# Redesigning a nanobody against a bacterial Fido domain-containing protein

The target is a bacterial Fido domain-containing protein: MPDWDADSPRLQQNLRSVLRRIRDSARARELPTVEAARSWHAEMLTGLDLPGMRYAGAFRGEAGLEHAEVRVGRHLGVRAADVGATLTAFERVLHSAVTRLDELVPRDAALDADRIAAVLELCAWAHAEWIRIHPFVNGNGRTARLWANGLAMRYGLPPFVRLRPRPDDDDYGAAGEQAMLGNWGLTAAVFRRMLLRFLDEASQDT

The starting nanobody, numbered sequentially along its chain: QVQLVESGGGLVQPGRSLRLSCAASGYNIGDYFTAWYRQAPGKQRELVASIFIGGTTLYADSVKGRFTISRDNGKNTVYLQMNSLKPEDTAVYYCNVGDDTYWGQGTQVTVSS

All structures and effects of sequence changes here are computed, not measured.

## 1. F33Y and F52D

Together, F33Y in CDR1 and F52D in CDR2 are expected to reduce affinity sharply. The original rings lie against the target, F33 on A97 and R100, F52 on L101 and A118. The variant cannot be placed reliably. A carboxylate probably suits that nonpolar patch poorly, though either replacement could be responsible.

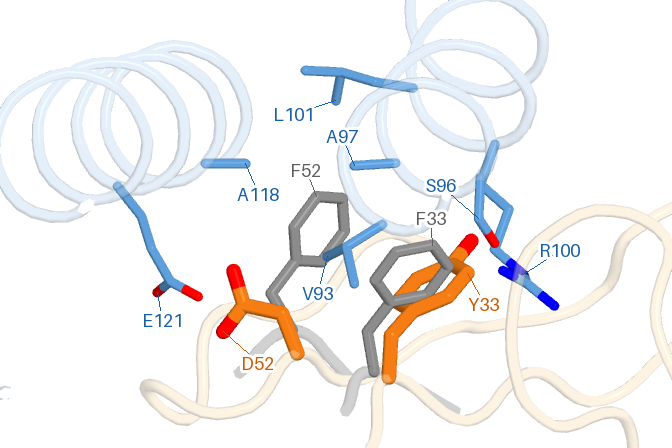
F33Y and F52D overlaid on the earlier pose near target A97, R100, L101 and A118, with old side chains gray, new ones orange and target residues blue. Here and below, any dashes link polar atoms that lie close in one sampled model; a bond that most other predictions lack is treated as absent in the text.

## 2. T56R

With T56R in CDR2, the nanobody is predicted to bind far better. Threonine touches the target's A117 and A118 and hydrogen-bonds to its E121. Arginine keeps the alanine contacts, lies along E121 and forms a salt bridge with it. That charge pairing plausibly drives the gain, although neighbouring contacts also rearrange. This becomes the running best.

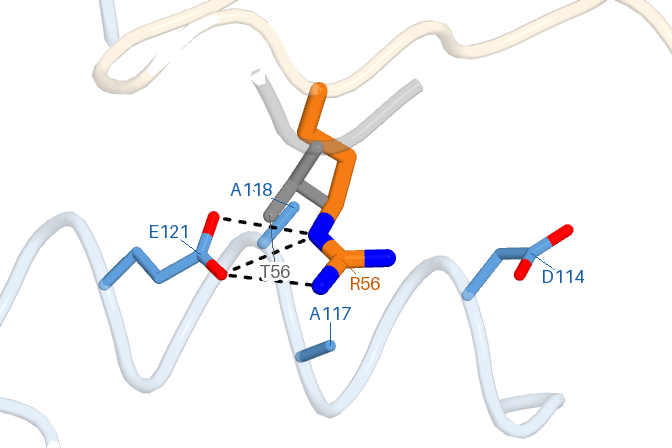
T56R beside target A117, A118 and E121.

## 3. S50F

The modelled interface deteriorates greatly with S50F in CDR2. Serine only grazes the target's R100, whereas phenylalanine presses against R100 and L104. But the binder's Y32 loses its hydrogen bond to target W125, and F52 and I53 change partners. The ring may be too bulky here, so added contact need not help. We keep serine.

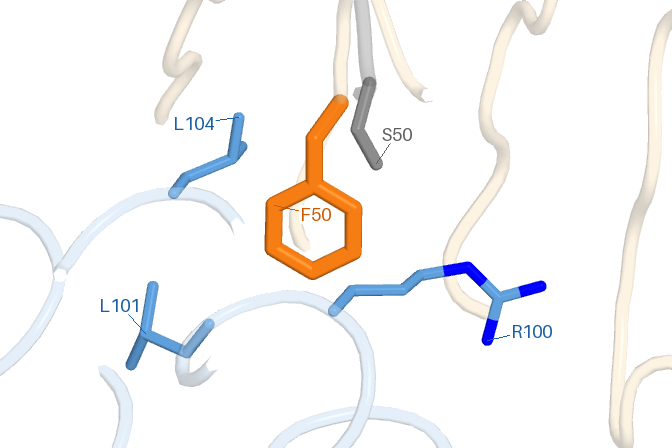
S50F with target R100, L101 and L104.

## 4. Y32N and G54W

For Y32N in CDR1 with G54W in CDR2, the predicted effect is positive. Asparagine gives up tyrosine's contacts with the target's V93 and W125. Meanwhile, where glycine hardly reached target W184, tryptophan settles against E121, L122, W125 and W184, and hydrogen-bonds to E121. Covering this largely hydrophobic surface is the likely benefit, though neither replacement is tested alone. Both enter the running best.

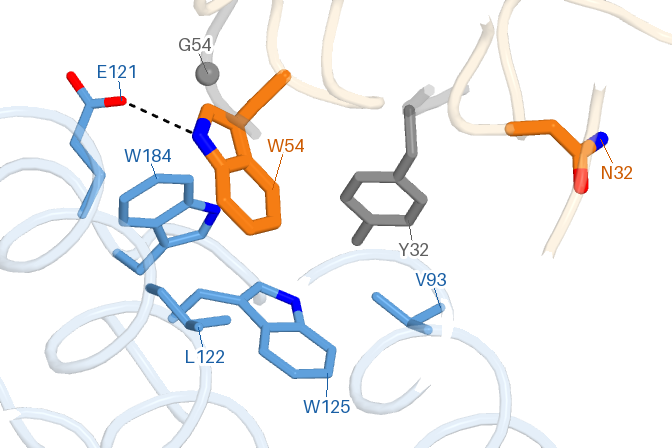
Y32N and G54W with target V93, E121, L122, W125 and W184.

## 5. W54Y and N96F

Combining W54Y with N96F in CDR3 is predicted to make binding much worse. Tyrosine is smaller than the tryptophan that spans the target's L122, W125 and W184, and phenylalanine cannot reproduce asparagine's hydrogen bond to target R100. No dependable arrangement emerges to tell us which matters more, and both are dropped.

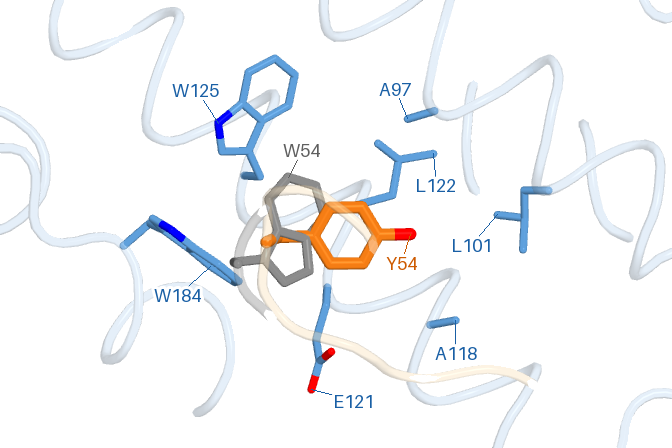
W54Y near target E121, L122, W125 and W184.

## 6. D100E

D100E in CDR3 leaves predicted affinity about the same. The binder's aspartate sits at the fringe of the target's T99 and R100. The longer glutamate touches T99 and forms a salt bridge with R100, while binder D99 loses a backbone hydrogen bond to target S96. These changes may offset each other. The running best stands.

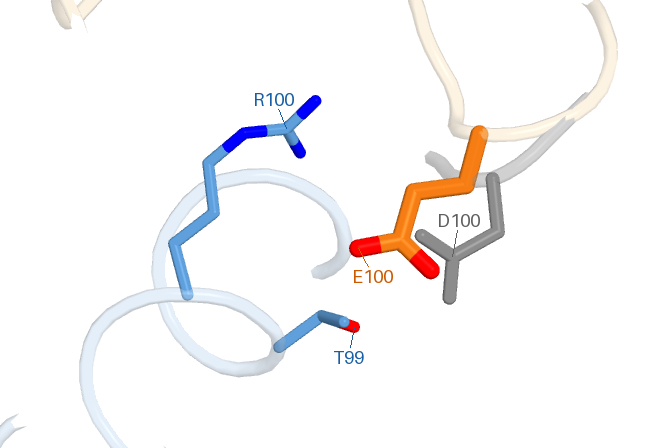
Binder D100E beside target T99 and R100.

## 7. R56F and D100R

The predicted effect of R56F with D100R is strongly negative. Phenylalanine cannot form the salt bridge to the target's E121, and the binder's new arginine would bring positive charge near target R100. Either could hurt, but the modelled complex is too uncertain to separate them. We carry neither forward.

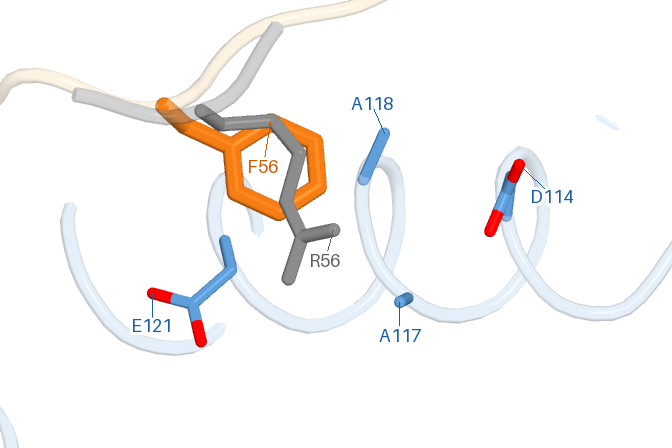
R56F near target A117, A118 and E121.

## 8. S50T and I53P

S50T and I53P, both in CDR2, are together expected to enhance affinity. Threonine rests against the target's R100, as serine now does, while proline gives up isoleucine's contact with target V93. In the framework, L47 regains a backbone hydrogen bond to target E103. These contacts do not clearly explain the gain; proline might stiffen the loop in a useful shape. This is our new running best.

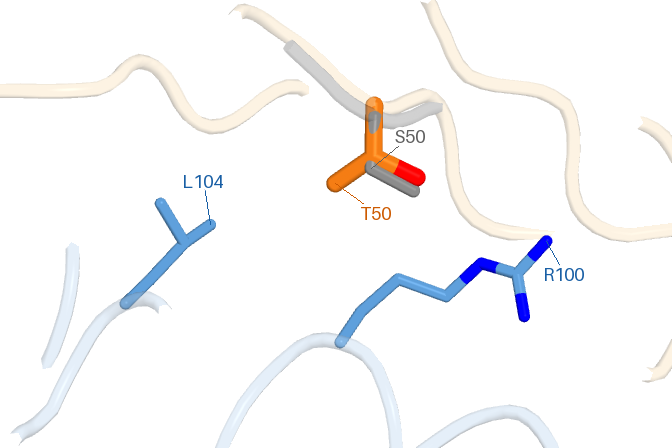
S50T with target R100 and L104.

## 9. F52N and L58Y

The variant carrying F52N and L58Y in CDR2 is predicted to bind far worse. In the running best, F52 meets the target's L101, and L58 nestles among its L104, D114, R115 and A118. Making both side chains more polar may spoil this hydrophobic fit, but there is no trustworthy model of the new contacts. We discard the pair.

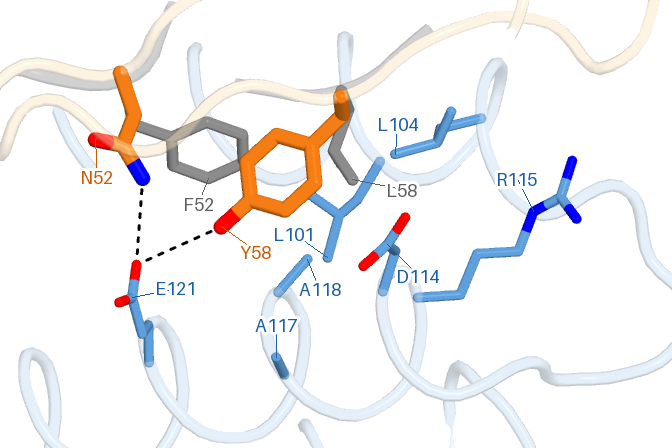
F52N and L58Y near target L101, L104, D114, R115 and A118.

## 10. F33Y and G98F

With F33Y and the CDR3 replacement G98F, the modelled interface deteriorates substantially. Tyrosine retains phenylalanine's contacts with the target's V93, S96 and A97 but loses R100. At position 98, the new ring reaches target R92, and the backbone still hydrogen-bonds to R100 but no longer to S96. Added bulk may disturb the close approach to this helix. Neither is kept.

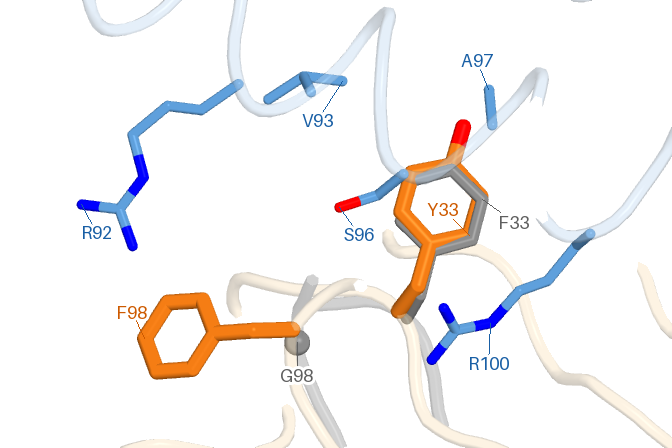
F33Y and G98F along target R92, V93, S96, A97 and R100.

## 11. L58Y and Y59W

Pairing L58Y with Y59W in CDR2 is expected to reduce affinity greatly. Tyrosine 58 still touches the target's L104 and D114 but loses R115 and A118, and position 59 loses its backbone hydrogen bond to R115. The framework salt bridge from K64 to target D112 also disappears. The larger side chains may pry this edge away, so the running best stays.

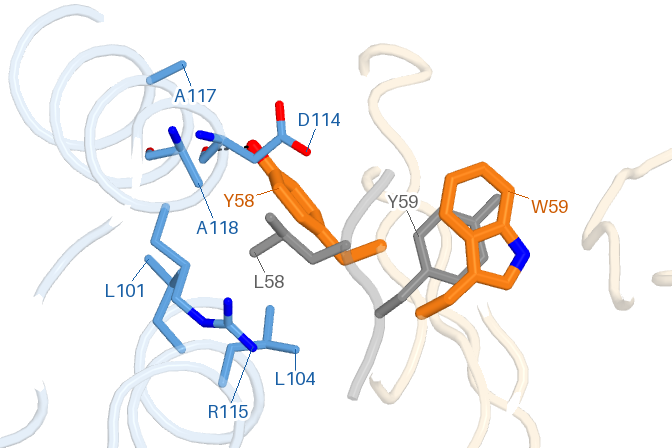
L58Y and Y59W near target L104, D114, R115 and A118.

## 12. F33W and G98V

For F33W with G98V, the predicted effect is large and negative. Tryptophan stays against the target's S96, A97 and R100 but loses V93. Valine only skims the surface, without glycine's backbone hydrogen bonds to S96 and R100. A branched side chain may keep the backbone from approaching, though tryptophan could share the blame. We retain F33 and G98.

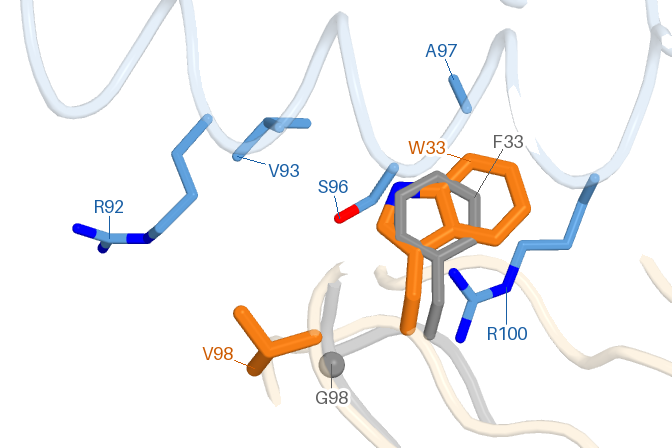
F33W and G98V with target V93, S96, A97 and R100.

## 13. Y59K

Y59K makes essentially no difference to predicted binding. Lysine keeps the hydrogen bond to the target's R115, which uses the binder's backbone and so can survive a very different side chain. Elsewhere, small contact gains accompany the loss of G98's bond to target R100. Tyrosine stays.

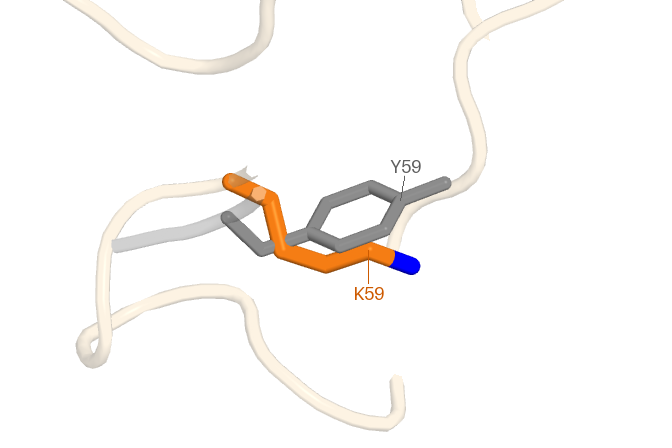
Y59K, with no target residue close enough to be drawn.

## 14. Y59T and D100Y

The modelled interface holds about level with Y59T and D100Y. Threonine also preserves the backbone bond to the target's R115. The binder's D100, which in the running best forms a salt bridge with target R100, gives way to a ring lying against T99 and R100. That bridge seems replaceable, but we adopt neither replacement.

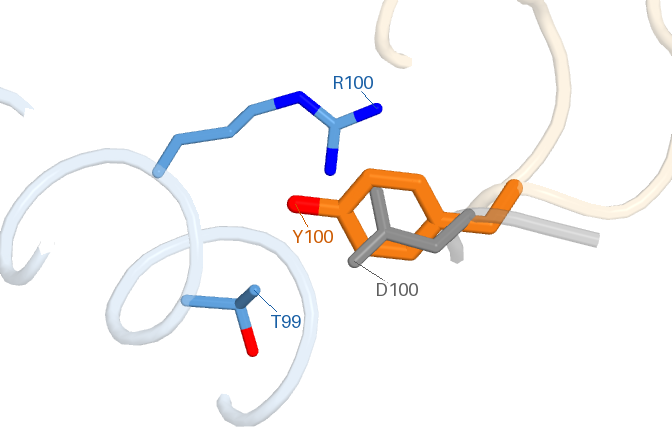
Binder D100Y beside target T99 and R100.

## 15. F33R and F52I

With F33R and F52I, the nanobody is predicted to bind much worse. Arginine loses the target's V93 and A97 and only brushes S96 and R100, a like charge. Isoleucine loses target L101, and the whole binder shifts. The two rings may jointly seat the nanobody, and we keep them.

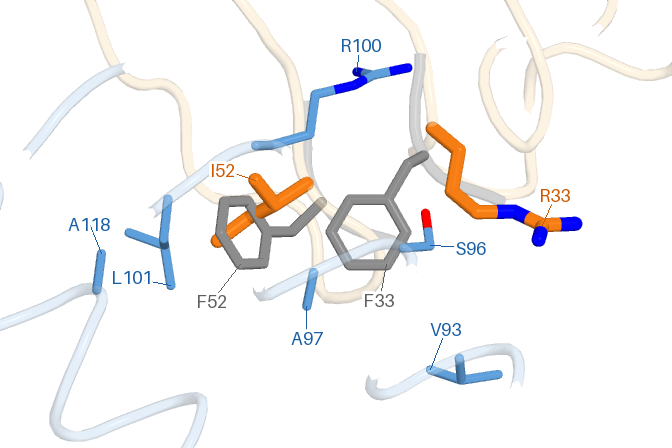
F33R and F52I near target V93, S96, A97, R100 and L101.

## 16. W54G and R56T

W54G and R56T, which restore the starting residues, are expected to reduce affinity steeply. Both positions still hydrogen-bond to the target's E121, but the salt bridge is gone, as is tryptophan's coverage of L122, W125 and W184. Hydrogen bonds alone apparently cannot compensate. The running best is unchanged.

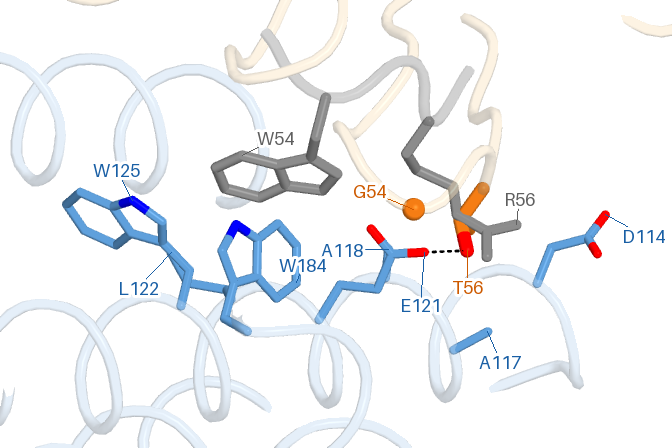
W54G and R56T with target E121, L122, W125 and W184.

## What this target wants from a binder

The best design overall is variant 8, carrying Y32N, S50T, I53P, G54W and T56R. It has a confidently modelled interface and is predicted to bind far better than the start.

Its sequence is: QVQLVESGGGLVQPGRSLRLSCAASGYNIGDNFTAWYRQAPGKQRELVATIFPWGRTLYADSVKGRFTISRDNGKNTVYLQMNSLKPEDTAVYYCNVGDDTYWGQGTQVTVSS

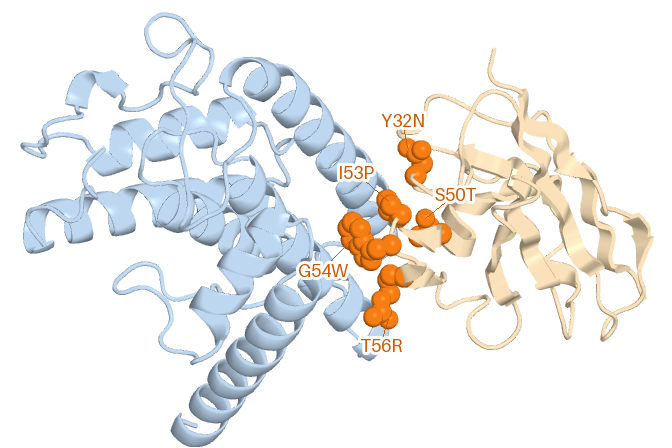
The final complex, target pale blue and binder pale orange, with side chains that differ from the start as orange spheres.

The predictions favor a binder built around the target's E121 and the nonpolar helical surface beside it. Arginine at binder position 56 pairs with E121, the only gain traced to a single replacement. Tryptophan at 54 covers target L122, W125 and W184. F33, F52 and L58 supply hydrophobic contact around target A97, L101 and L104, although their importance is inferred from paired replacements.

Along the helix bearing the target's R100, the predictions favor a small side chain at binder position 50, a hydrogen-bonding asparagine at 96 and glycine at 98, with framework L47 lying against R100, E103 and L104. Positions 32 and 53 need no steady contact. Binder position 59 accepts tyrosine, lysine or threonine, each preserving the backbone bond, and position 100 accepts an acid or tyrosine.

The predictions argue against a bulky ring at 50 and, less directly, against polar or charged substitutes at 33 and 52, extra bulk at 33, 58, 59 or 98, and giving up the tryptophan and arginine that flank the target's E121.